# Shaping a nanobody against a pentapeptide repeat protein

A site made of a short helix and neighbouring loops presents charged groups, hydrophobic side chains and exposed backbone close together. A binder must cover the nonpolar parts while replacing the water it strips from the polar ones. Here the site belonged to a pentapeptide repeat-containing protein from Actinomadura, and the binder was a nanobody. All structures and binding effects were computed, so experiments might show something different.

Target sequence: MDRPEQAAAGSSGIRGRPWEPGAWPLDPEAVAALRGRTAVSTLYALDLDFRGADLTGADFIEAWLSGSDFSGCGLGRCVFWRAHCERANFRGADLARADFVKAFLSGADFAGARMHGVRLGRAECIRTSFAGADLRRADIGDATFIDCDMRNADLRESNVVLTGLGGTDFTNTLVRGMTGSVVGSIVLTDHGVADELEGIRLERWFRRNGADVSVLH

Starting nanobody: QVQLVESGGGLVQPGGSLRLSCAASGIIGTPLVAGWYRQAPGKQRELVARSVNDGSIYYADSVKGRFTISRDNDKSTVYLQMNSLKPEDTAVYYCNIIAPDESTGEPIKSWGQGTQVTVSS

Structure prediction before any mutation:
Amino acid sequence: MDRPEQAAAGSSGIRGRPWEPGAWPLDPEAVAALRGRTAVSTLYALDLDFRGADLTGADFIEAWLSGSDFSGCGLGRCVFWRAHCERANFRGADLARADFVKAFLSGADFAGARMHGVRLGRAECIRTSFAGADLRRADIGDATFIDCDMRNADLRESNVVLTGLGGTDFTNTLVRGMTGSVVGSIVLTDHGVADELEGIRLERWFRRNGADVSVLH
Amino acid sequence: QVQLVESGGGLVQPGGSLRLSCAASGIIGTPLVAGWYRQAPGKQRELVARSVNDGSIYYADSVKGRFTISRDNDKSTVYLQMNSLKPEDTAVYYCNIIAPDESTGEPIKSWGQGTQVTVSS
């Protein structure tokens, strides 16, 4: 069950209280999209430029944000539940405690993003980059990461219950204190040579690196 | 595949009017979002008007009161009525639509090829 204050449907919009940006996007079309939001309509903000914005606490539930540029934005505590963020750019964004439960993140770019305490439960990530991202204490239950880039990411103290890891690159990824269970494999690359770890080899790798993670089937 | 065909541009005198049309094909239903942009020589493309299917409408300050965006949902066509035209309205005008793609059902954003509007000085 998701967080209680985020689970309700049919409220008068953003939990019945007004929200406004801390700073508006520089691009007028992104401004227009945000001003056009209503409590009952789907936000359609495809391929828009949100740079310059502080959208902390915004409600993007079920929004269509595919291809949009949020690089460098303030997005702390935003709710992206079931949001479509395919190919969206979140490079260097502040996403502390943002909620991506059930979000569609394939092709999205979180390189260098600050994502500590983020929720990624049931998120779909195919070819998504988290290179260098701060994912400490992330809650990653039942998510899918296929062919993702986790190089130099910080996953310390995260939880990964029943998380799929198909071919995801964990080169230089910090995992100390990580707990939970995963299915599938990771890739470790050394001087251009990839080594795919699965099963008992992957479980040993987690243990050697200070993670308590079981590898299922 | 979504296709947008813009028409209605041309040469007009200051104070004149033009009506731009943007006919959409390859979409399911009607546009979810429709917009008009313009780009004058040497300038960046700017948003002129934006219409959301929930009734929300935005106009750039430079065109408020003179331009009206509207739709004919039966024809999947979006219009821009431009009144009281000024030389500074001279630009290529582009239609932009977000609509569900006919083959996949997913919302996609599409651009027209542009239509020239010239207001003589």
């Amino acid at each position: 069950m998701d967080r209680p204050e985020q689970a309700a449907a049919g409220s008068s919009g953003i939990r019945g209280r007004p929200w406004e940006p801390g700073a508006w996007p520089l691009d007028p079309e992104a401004v227009a999209a945000l001003r056009g939001r209503t409590a009952v309509s789907t936000l359609y903000a495809l391929d828009l430029d949100f740079r310059g914005a502080d959208l902390t606490g915004a409600d993007f539930i079920e929004a269509w944000l595919s291809g949009s540029d949020f690089s460098g934005c303030g997005l702390g505590r935003c709710v992206f539940w079931r949001a479509h963020c395919e190919r969206a750019n979140f490079r260097g964004a502040d996403l502390a405690r943002a909620d991506f439960v059930k979000a569609f993140l394939s092709g999205a770019d979180f390189a260098g993003a600050r994502m500590h305490g983020v929720r990624l439960g049931r998120a779909e990530c195919i070819r998504t980059s988290f290179a260098g991202a701060d994912l400490r204490r992330a809650d990653i239950g039942d998510a899918t990461f296929i062919d993702c880039d986790m190089r130099n990411a910080d996953l310390r103290e995260s939880n990964v219950v029943l998380t799929g890891l198909g071919g995801t690159d964990f080169t230089n990824t910090l995992v100390r204190g990580m707990t939970g269970s995963v299915v599938g494999s990771i890739v470790l690359t050394d001087h251009g040579v990839a080594d795919e770890l699965e099963g008992i080899r992957l479980e040993r790798w987690f243990r050697r690196n200070g993670a308590d993670v079981s590898v299922l089937h | 595949q979504v296709q947008l065909v813009e028409s209605g541009g041309g040469l007009v005198q200051p104070g004149g009017s033009l009506r731009l049309s943007c006919a959409a094909s390859g979409i399911i239903g009607t546009p979810l979002v429709a917009g008009w942009y313009r780009q004058a020589p040497g300038k960046q493309r700017e948003l002129v008007a934006r219409s959301v299917n929930d009734g929300s409408i935005y106009y750039a300050d430079s065109v408020k009161g003179r331009f009206t965006i509207s739709r004919d949902n039966d024809k999947s066509t979006v219009y821009l009525q431009m009144n009281s035209l000024k030389p500074e309205d001279t630009a290529v005008y582009y239609c932009n639509i977000i609509a569900p793609d006919e083959s996949t059902g997913e919302p996609i954003k599409s651009w027209g090829q542009g239509t020239q509007v010239t207001v003589s000085s």

Numbering is sequential along each chain, not by an antibody scheme. Every mutation was made in the working design, the best nanobody so far.

## Design 1: Lys109Glu

With Lys109Glu, the nanobody ranked far below the starting design in predicted binding. Lys109, in CDR3, had formed a salt bridge with target Glu29 and a hydrogen bond to the backbone of target Leu46. The variant could not be placed reliably, probably because glutamate repels Glu29 and cannot donate that hydrogen bond.

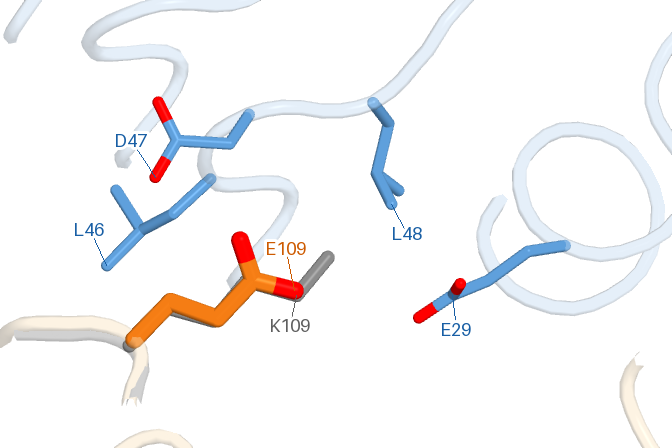
Lys109Glu is overlaid on the earlier pose, with the old side chain gray, the new one orange, and target Glu29, Leu46, Asp47 and Leu48 blue. Only one of the repeated predictions is pictured each time, with dashes for its possible hydrogen bonds; a bond that most other predictions lack is treated as absent in the text.

## Design 2: Ser56Glu

The Ser56Glu variant was judged better in computed binding and became the working design. This CDR2 position still lay against target Gly36, now hydrogen bonding backbone to backbone. Binder Val33 gained contact with target Tyr44, while binder Asp54 exchanged its hydrogen bond to target Ser41 for a backbone one to Thr38. The benefit may have come from this resettling more than from the charge.

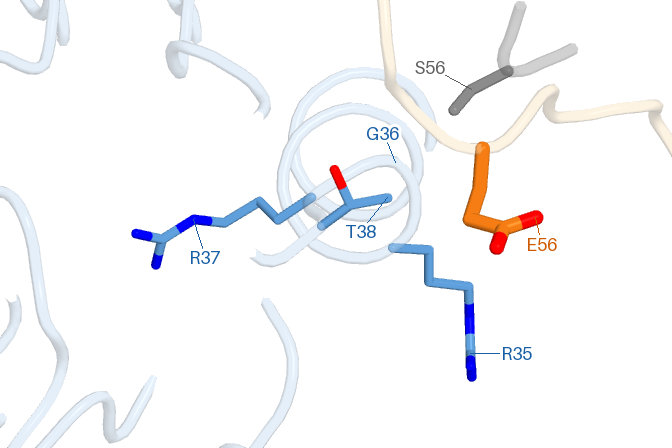
Ser56Glu is shown beside target Arg35, Gly36, Arg37 and Thr38.

## Design 3: Arg50Asp

Making Arg50Asp sent predicted binding sharply down. Arg50, in CDR2, had rested on Ala33 of the target helix and hydrogen bonded to the backbone of target Tyr44. Short, acidic aspartate presumably could do neither, and no dependable pose emerged.

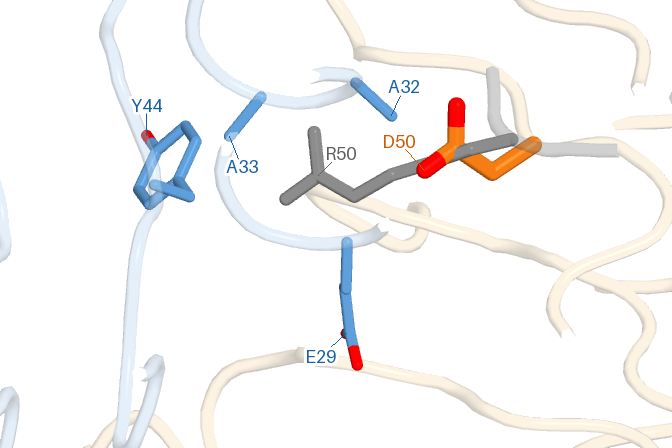
Arg50Asp is overlaid on the earlier pose near target Glu29, Ala33 and Tyr44.

## Design 4: Val33Tyr, Asn53Asp and Lys109Glu

The variant combining Val33Tyr, Asn53Asp and Lys109Glu performed far worse than the working design in prediction. Binder Val33 had contacted target Tyr44, and Asn53 had grazed target Ser41, but the new arrangement was uncertain. Losing the Lys109 salt bridge could explain the result alone, so the other mutations could not be judged.

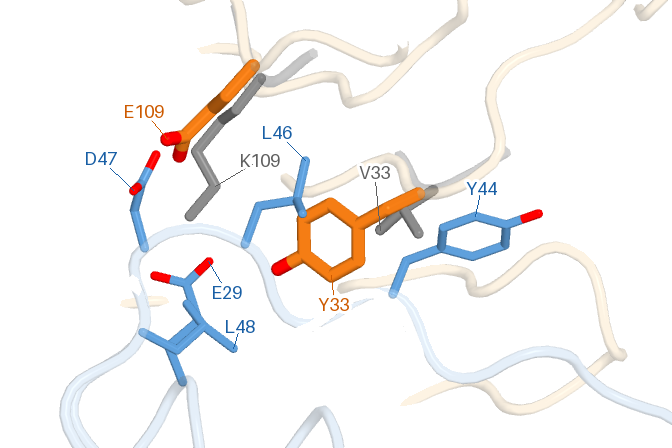
Lys109Glu and Val33Tyr are overlaid on the earlier pose near target Glu29, Tyr44 and Leu46.

## Design 5: Leu32Lys

With Leu32Lys, expected binding ranked alongside that of the working design. Both CDR1 side chains lay against target Tyr44, suggesting that lysine's hydrocarbon stem could substitute for leucine. Backbone hydrogen bonds to target Gly36 and Thr38 disappeared without evident cost. Leu32 stayed.

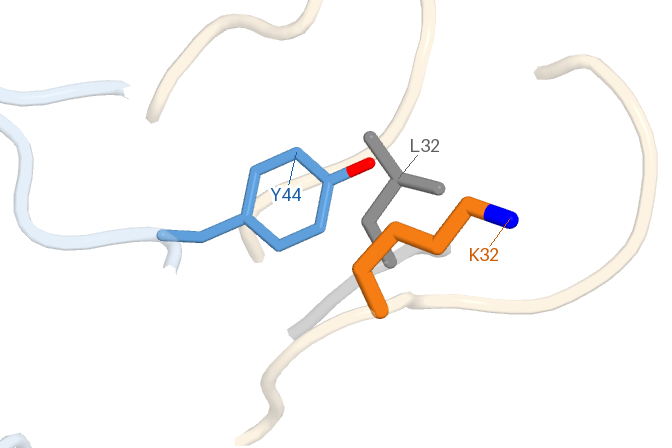
Leu32Lys is shown beside target Tyr44.

## Design 6: Val52Pro

Val52Pro was compared with the working design, and its modelled binding was judged better. In CDR2, valine had brushed target Gly36, Thr42 and Tyr44. Proline brushed only Gly36, and binder Asp54 lost its bond to target Thr38. These contacts did not explain the gain, although proline may have stiffened the loop. The mutation was kept.

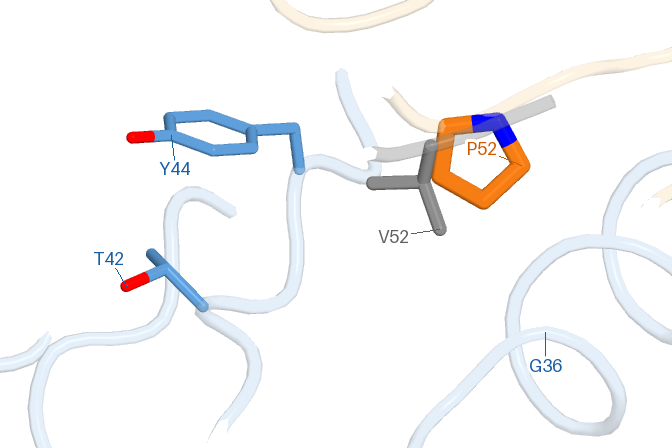
Val52Pro is shown with target Gly36, Thr42 and Tyr44.

## Design 7: Leu32Asn, Gly55Met and Glu106Gln

Introducing Leu32Asn, Gly55Met and Glu106Gln lowered predicted binding. Asn32 added a hydrogen bond to target Tyr44, and Met55 settled against target Gly36 and Ser41. However, binder Asp54 lost contact with Ser41, and Gln106 only skimmed target Trp64, where glutamate had packed. The new contacts apparently did not repay the losses, though no single mutation could be blamed.

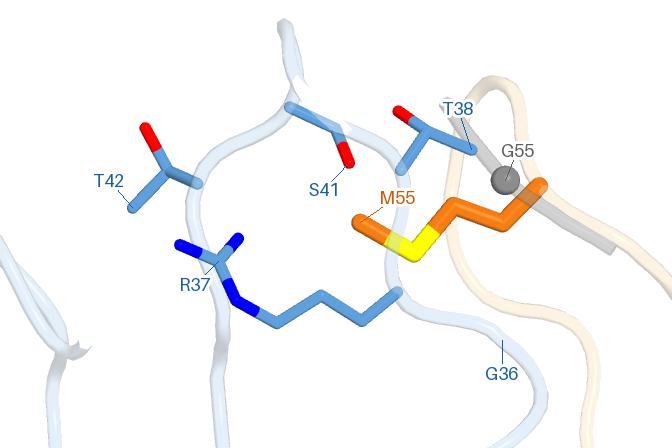
Gly55Met is shown near target Gly36, Thr38 and Ser41.

## Design 8: Leu32Lys, Asn53His and Asp54Asn

The variant carrying Leu32Lys, Asn53His and Asp54Asn was predicted to outperform the working design, and replaced it. Lys32 maintained contact with target Tyr44, and His53 lightly touched target Ser41. Asn54 lay against target Val40 instead of Ser41 and made a backbone hydrogen bond to Thr38, while binder Glu56 gained packing against target Gly36. Since Leu32Lys had earlier been neutral, the CDR2 pair seemed the likelier cause, but neither was isolated.

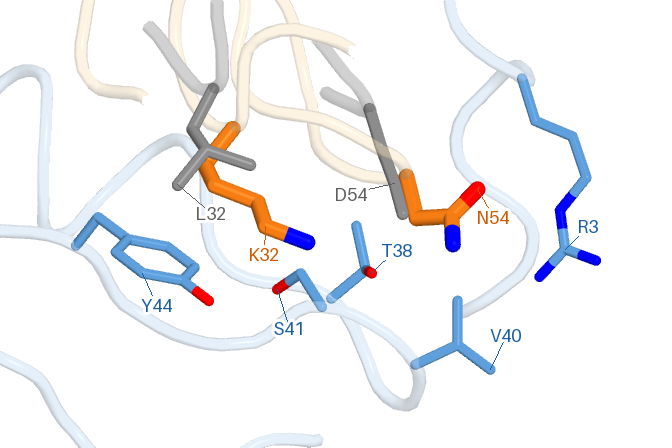
Asp54Asn and Leu32Lys are shown with target Thr38, Val40, Ser41 and Tyr44.

## Design 9: Arg50Asp, Tyr58Arg and Ile98Leu

With Arg50Asp, Tyr58Arg and Ile98Leu, predicted binding ranked far below that of the working design. Binder Tyr58 had covered target Ala32, and Ile98 had met target Tyr44 and Leu46. The variant had no trustworthy pose. Arg50Asp alone had done similar damage, leaving the other two effects unknown.

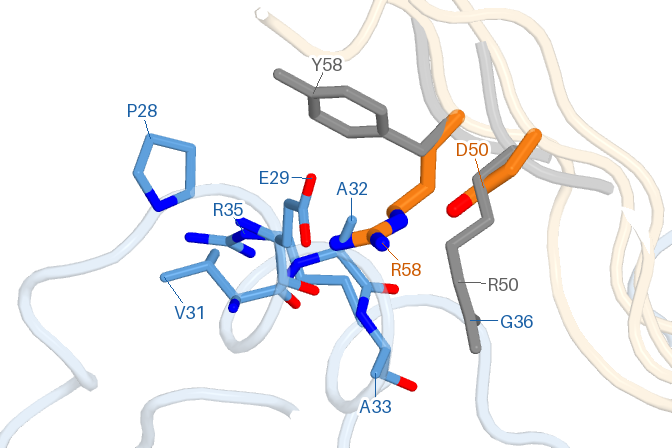
Tyr58Arg and Arg50Asp are overlaid on the earlier pose near target Glu29, Ala32, Ala33 and Arg35.

## Design 10: Ile108Phe

The computed binding of Ile108Phe was judged equivalent to that of the working design. Either CDR3 residue scarcely reached target Leu46, so the ring apparently found nothing more to cover. It was not adopted.

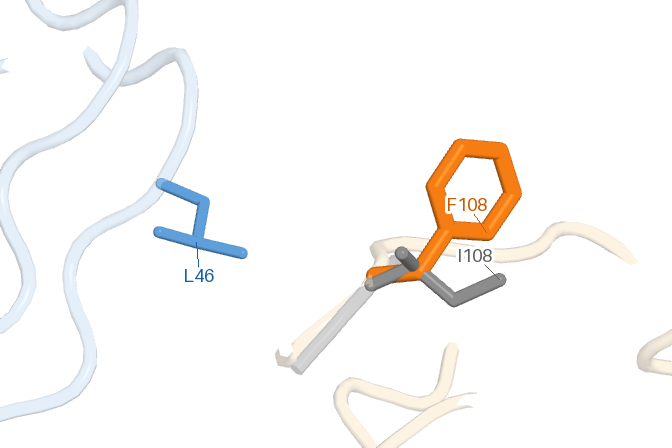
Ile108Phe is shown beside target Leu46.

## Design 11: His53Trp

Making His53Trp reduced expected binding. Histidine's light touch on target Ser41 gave way to no lasting contact, and binder Glu56 and Lys109 lost their packing against target Gly36 and Leu46, respectively. The bulky indole may have shifted how the nanobody sat.

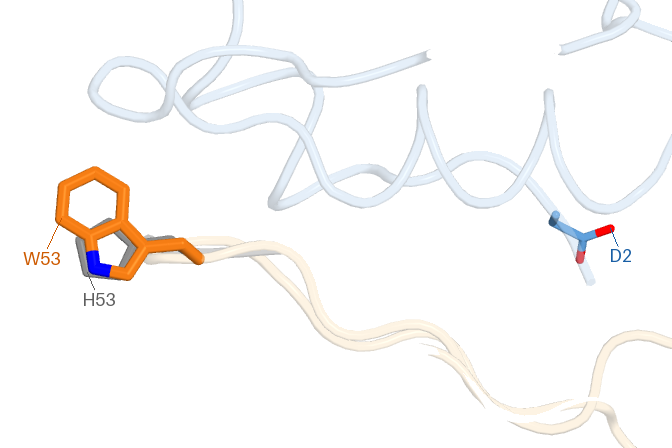
His53Trp is shown with target Asp2.

## Design 12: Glu56Ser, Ala99Ser and Ile108Phe

The variant with Glu56Ser, Ala99Ser and Ile108Phe performed better than the working design in prediction, and all three were carried forward. Ser56 kept the backbone bond and packing with target Gly36, residue 99 made no stable contact before or after, and Phe108 only grazed target Leu46. Binder Pro107 gained contact with Leu46, a plausible benefit that could not be assigned to one mutation.

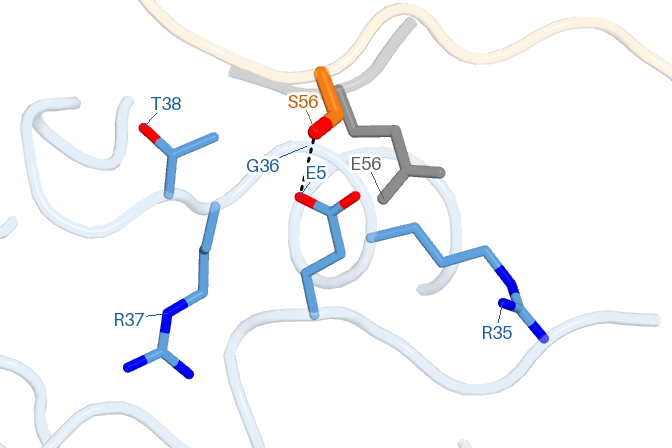
Glu56Ser is shown near target Arg35, Gly36, Arg37 and Thr38.

## Design 13: Ser56Asp

With Ser56Asp, modelled binding ranked level with the working design, so serine stayed. The packing and hydrogen bond with target Gly36 persisted, consistent with a bond that needs only main-chain atoms.

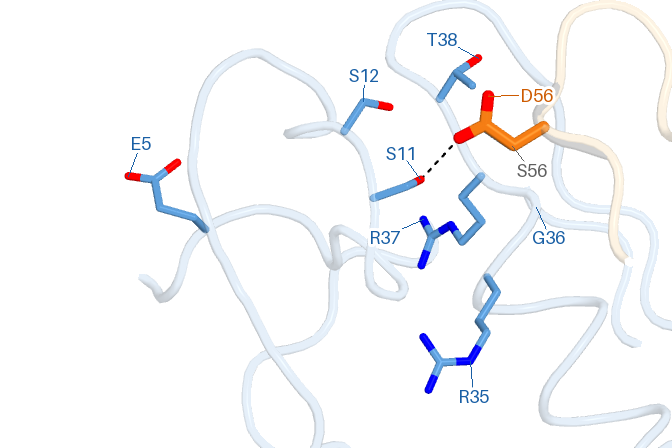
Ser56Asp is shown with target Arg35 through Thr38.

## Design 14: Ser56Thr

Ser56Thr was judged equivalent in predicted binding and was not adopted. Threonine made the same contacts with target Gly36 as serine, and its extra methyl group brought no apparent benefit.

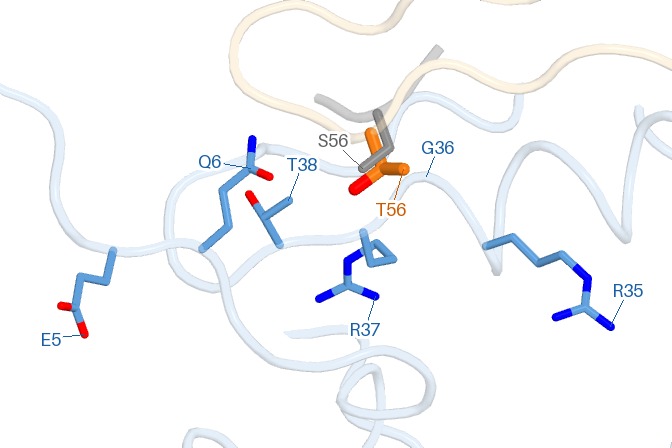
Ser56Thr is shown beside target Arg35 through Thr38.

## Design 15: Pro107Val

Introducing Pro107Val weakened predicted binding. Valine met target Tyr44, Leu46 and Trp64 just as proline had, so the contacts did not explain the decline. Proline's ring may have held CDR3 in a more suitable shape.

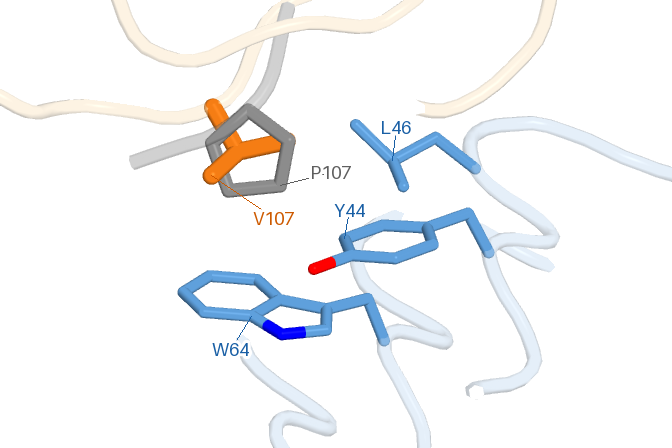
Pro107Val is shown against target Tyr44, Leu46 and Trp64.

## The resulting nanobody

Design 12 was the best overall, with far better predicted binding than the start and a confidently modelled interface. It carried Leu32Lys, Val52Pro, Asn53His, Asp54Asn, Ala99Ser and Ile108Phe, while position 56 had returned to serine.

Final sequence: QVQLVESGGGLVQPGGSLRLSCAASGIIGTPKVAGWYRQAPGKQRELVARSPHNGSIYYADSVKGRFTISRDNDKSTVYLQMNSLKPEDTAVYYCNIISPDESTGEPFKSWGQGTQVTVSS

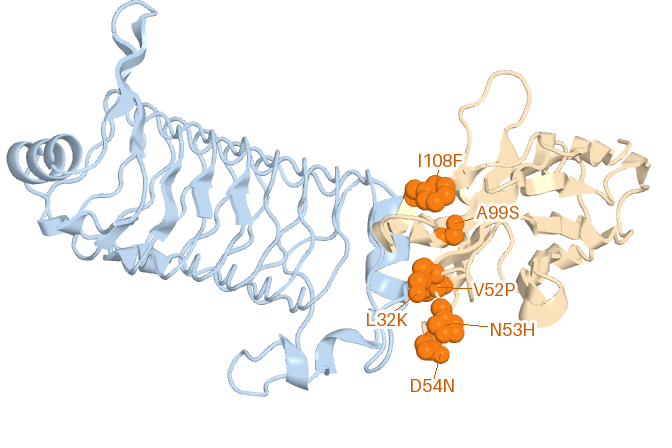
The final complex shows the target in pale blue and the nanobody in pale orange, with side chains that differ from the start as orange spheres.

## What this target wants from a binder

The predictions favored long, positive side chains at binder positions 109 and 50: lysine to pair with target Glu29, and arginine to reach the backbone of target Tyr44. They also favored proline at 107, covering target Tyr44, Leu46 and Trp64, and leucine or lysine at 32 against Tyr44.

Other contacts in the final model were never tested singly. Binder Val33 and Ile98 joined the packing around target Tyr44, framework Tyr37 and Leu47 met target Glu29, binder Tyr58 lay on the target helix, and binder Glu106 paired with target Arg87.

In CDR2, the predictions preferred Pro52 and, as part of a combination, His53 and Asn54. Position 56 bonded through its backbone and accepted several polar side chains. The changes to avoid were acidic residues at binder positions 50 and 109 above all, followed by tryptophan at 53 and valine at 107.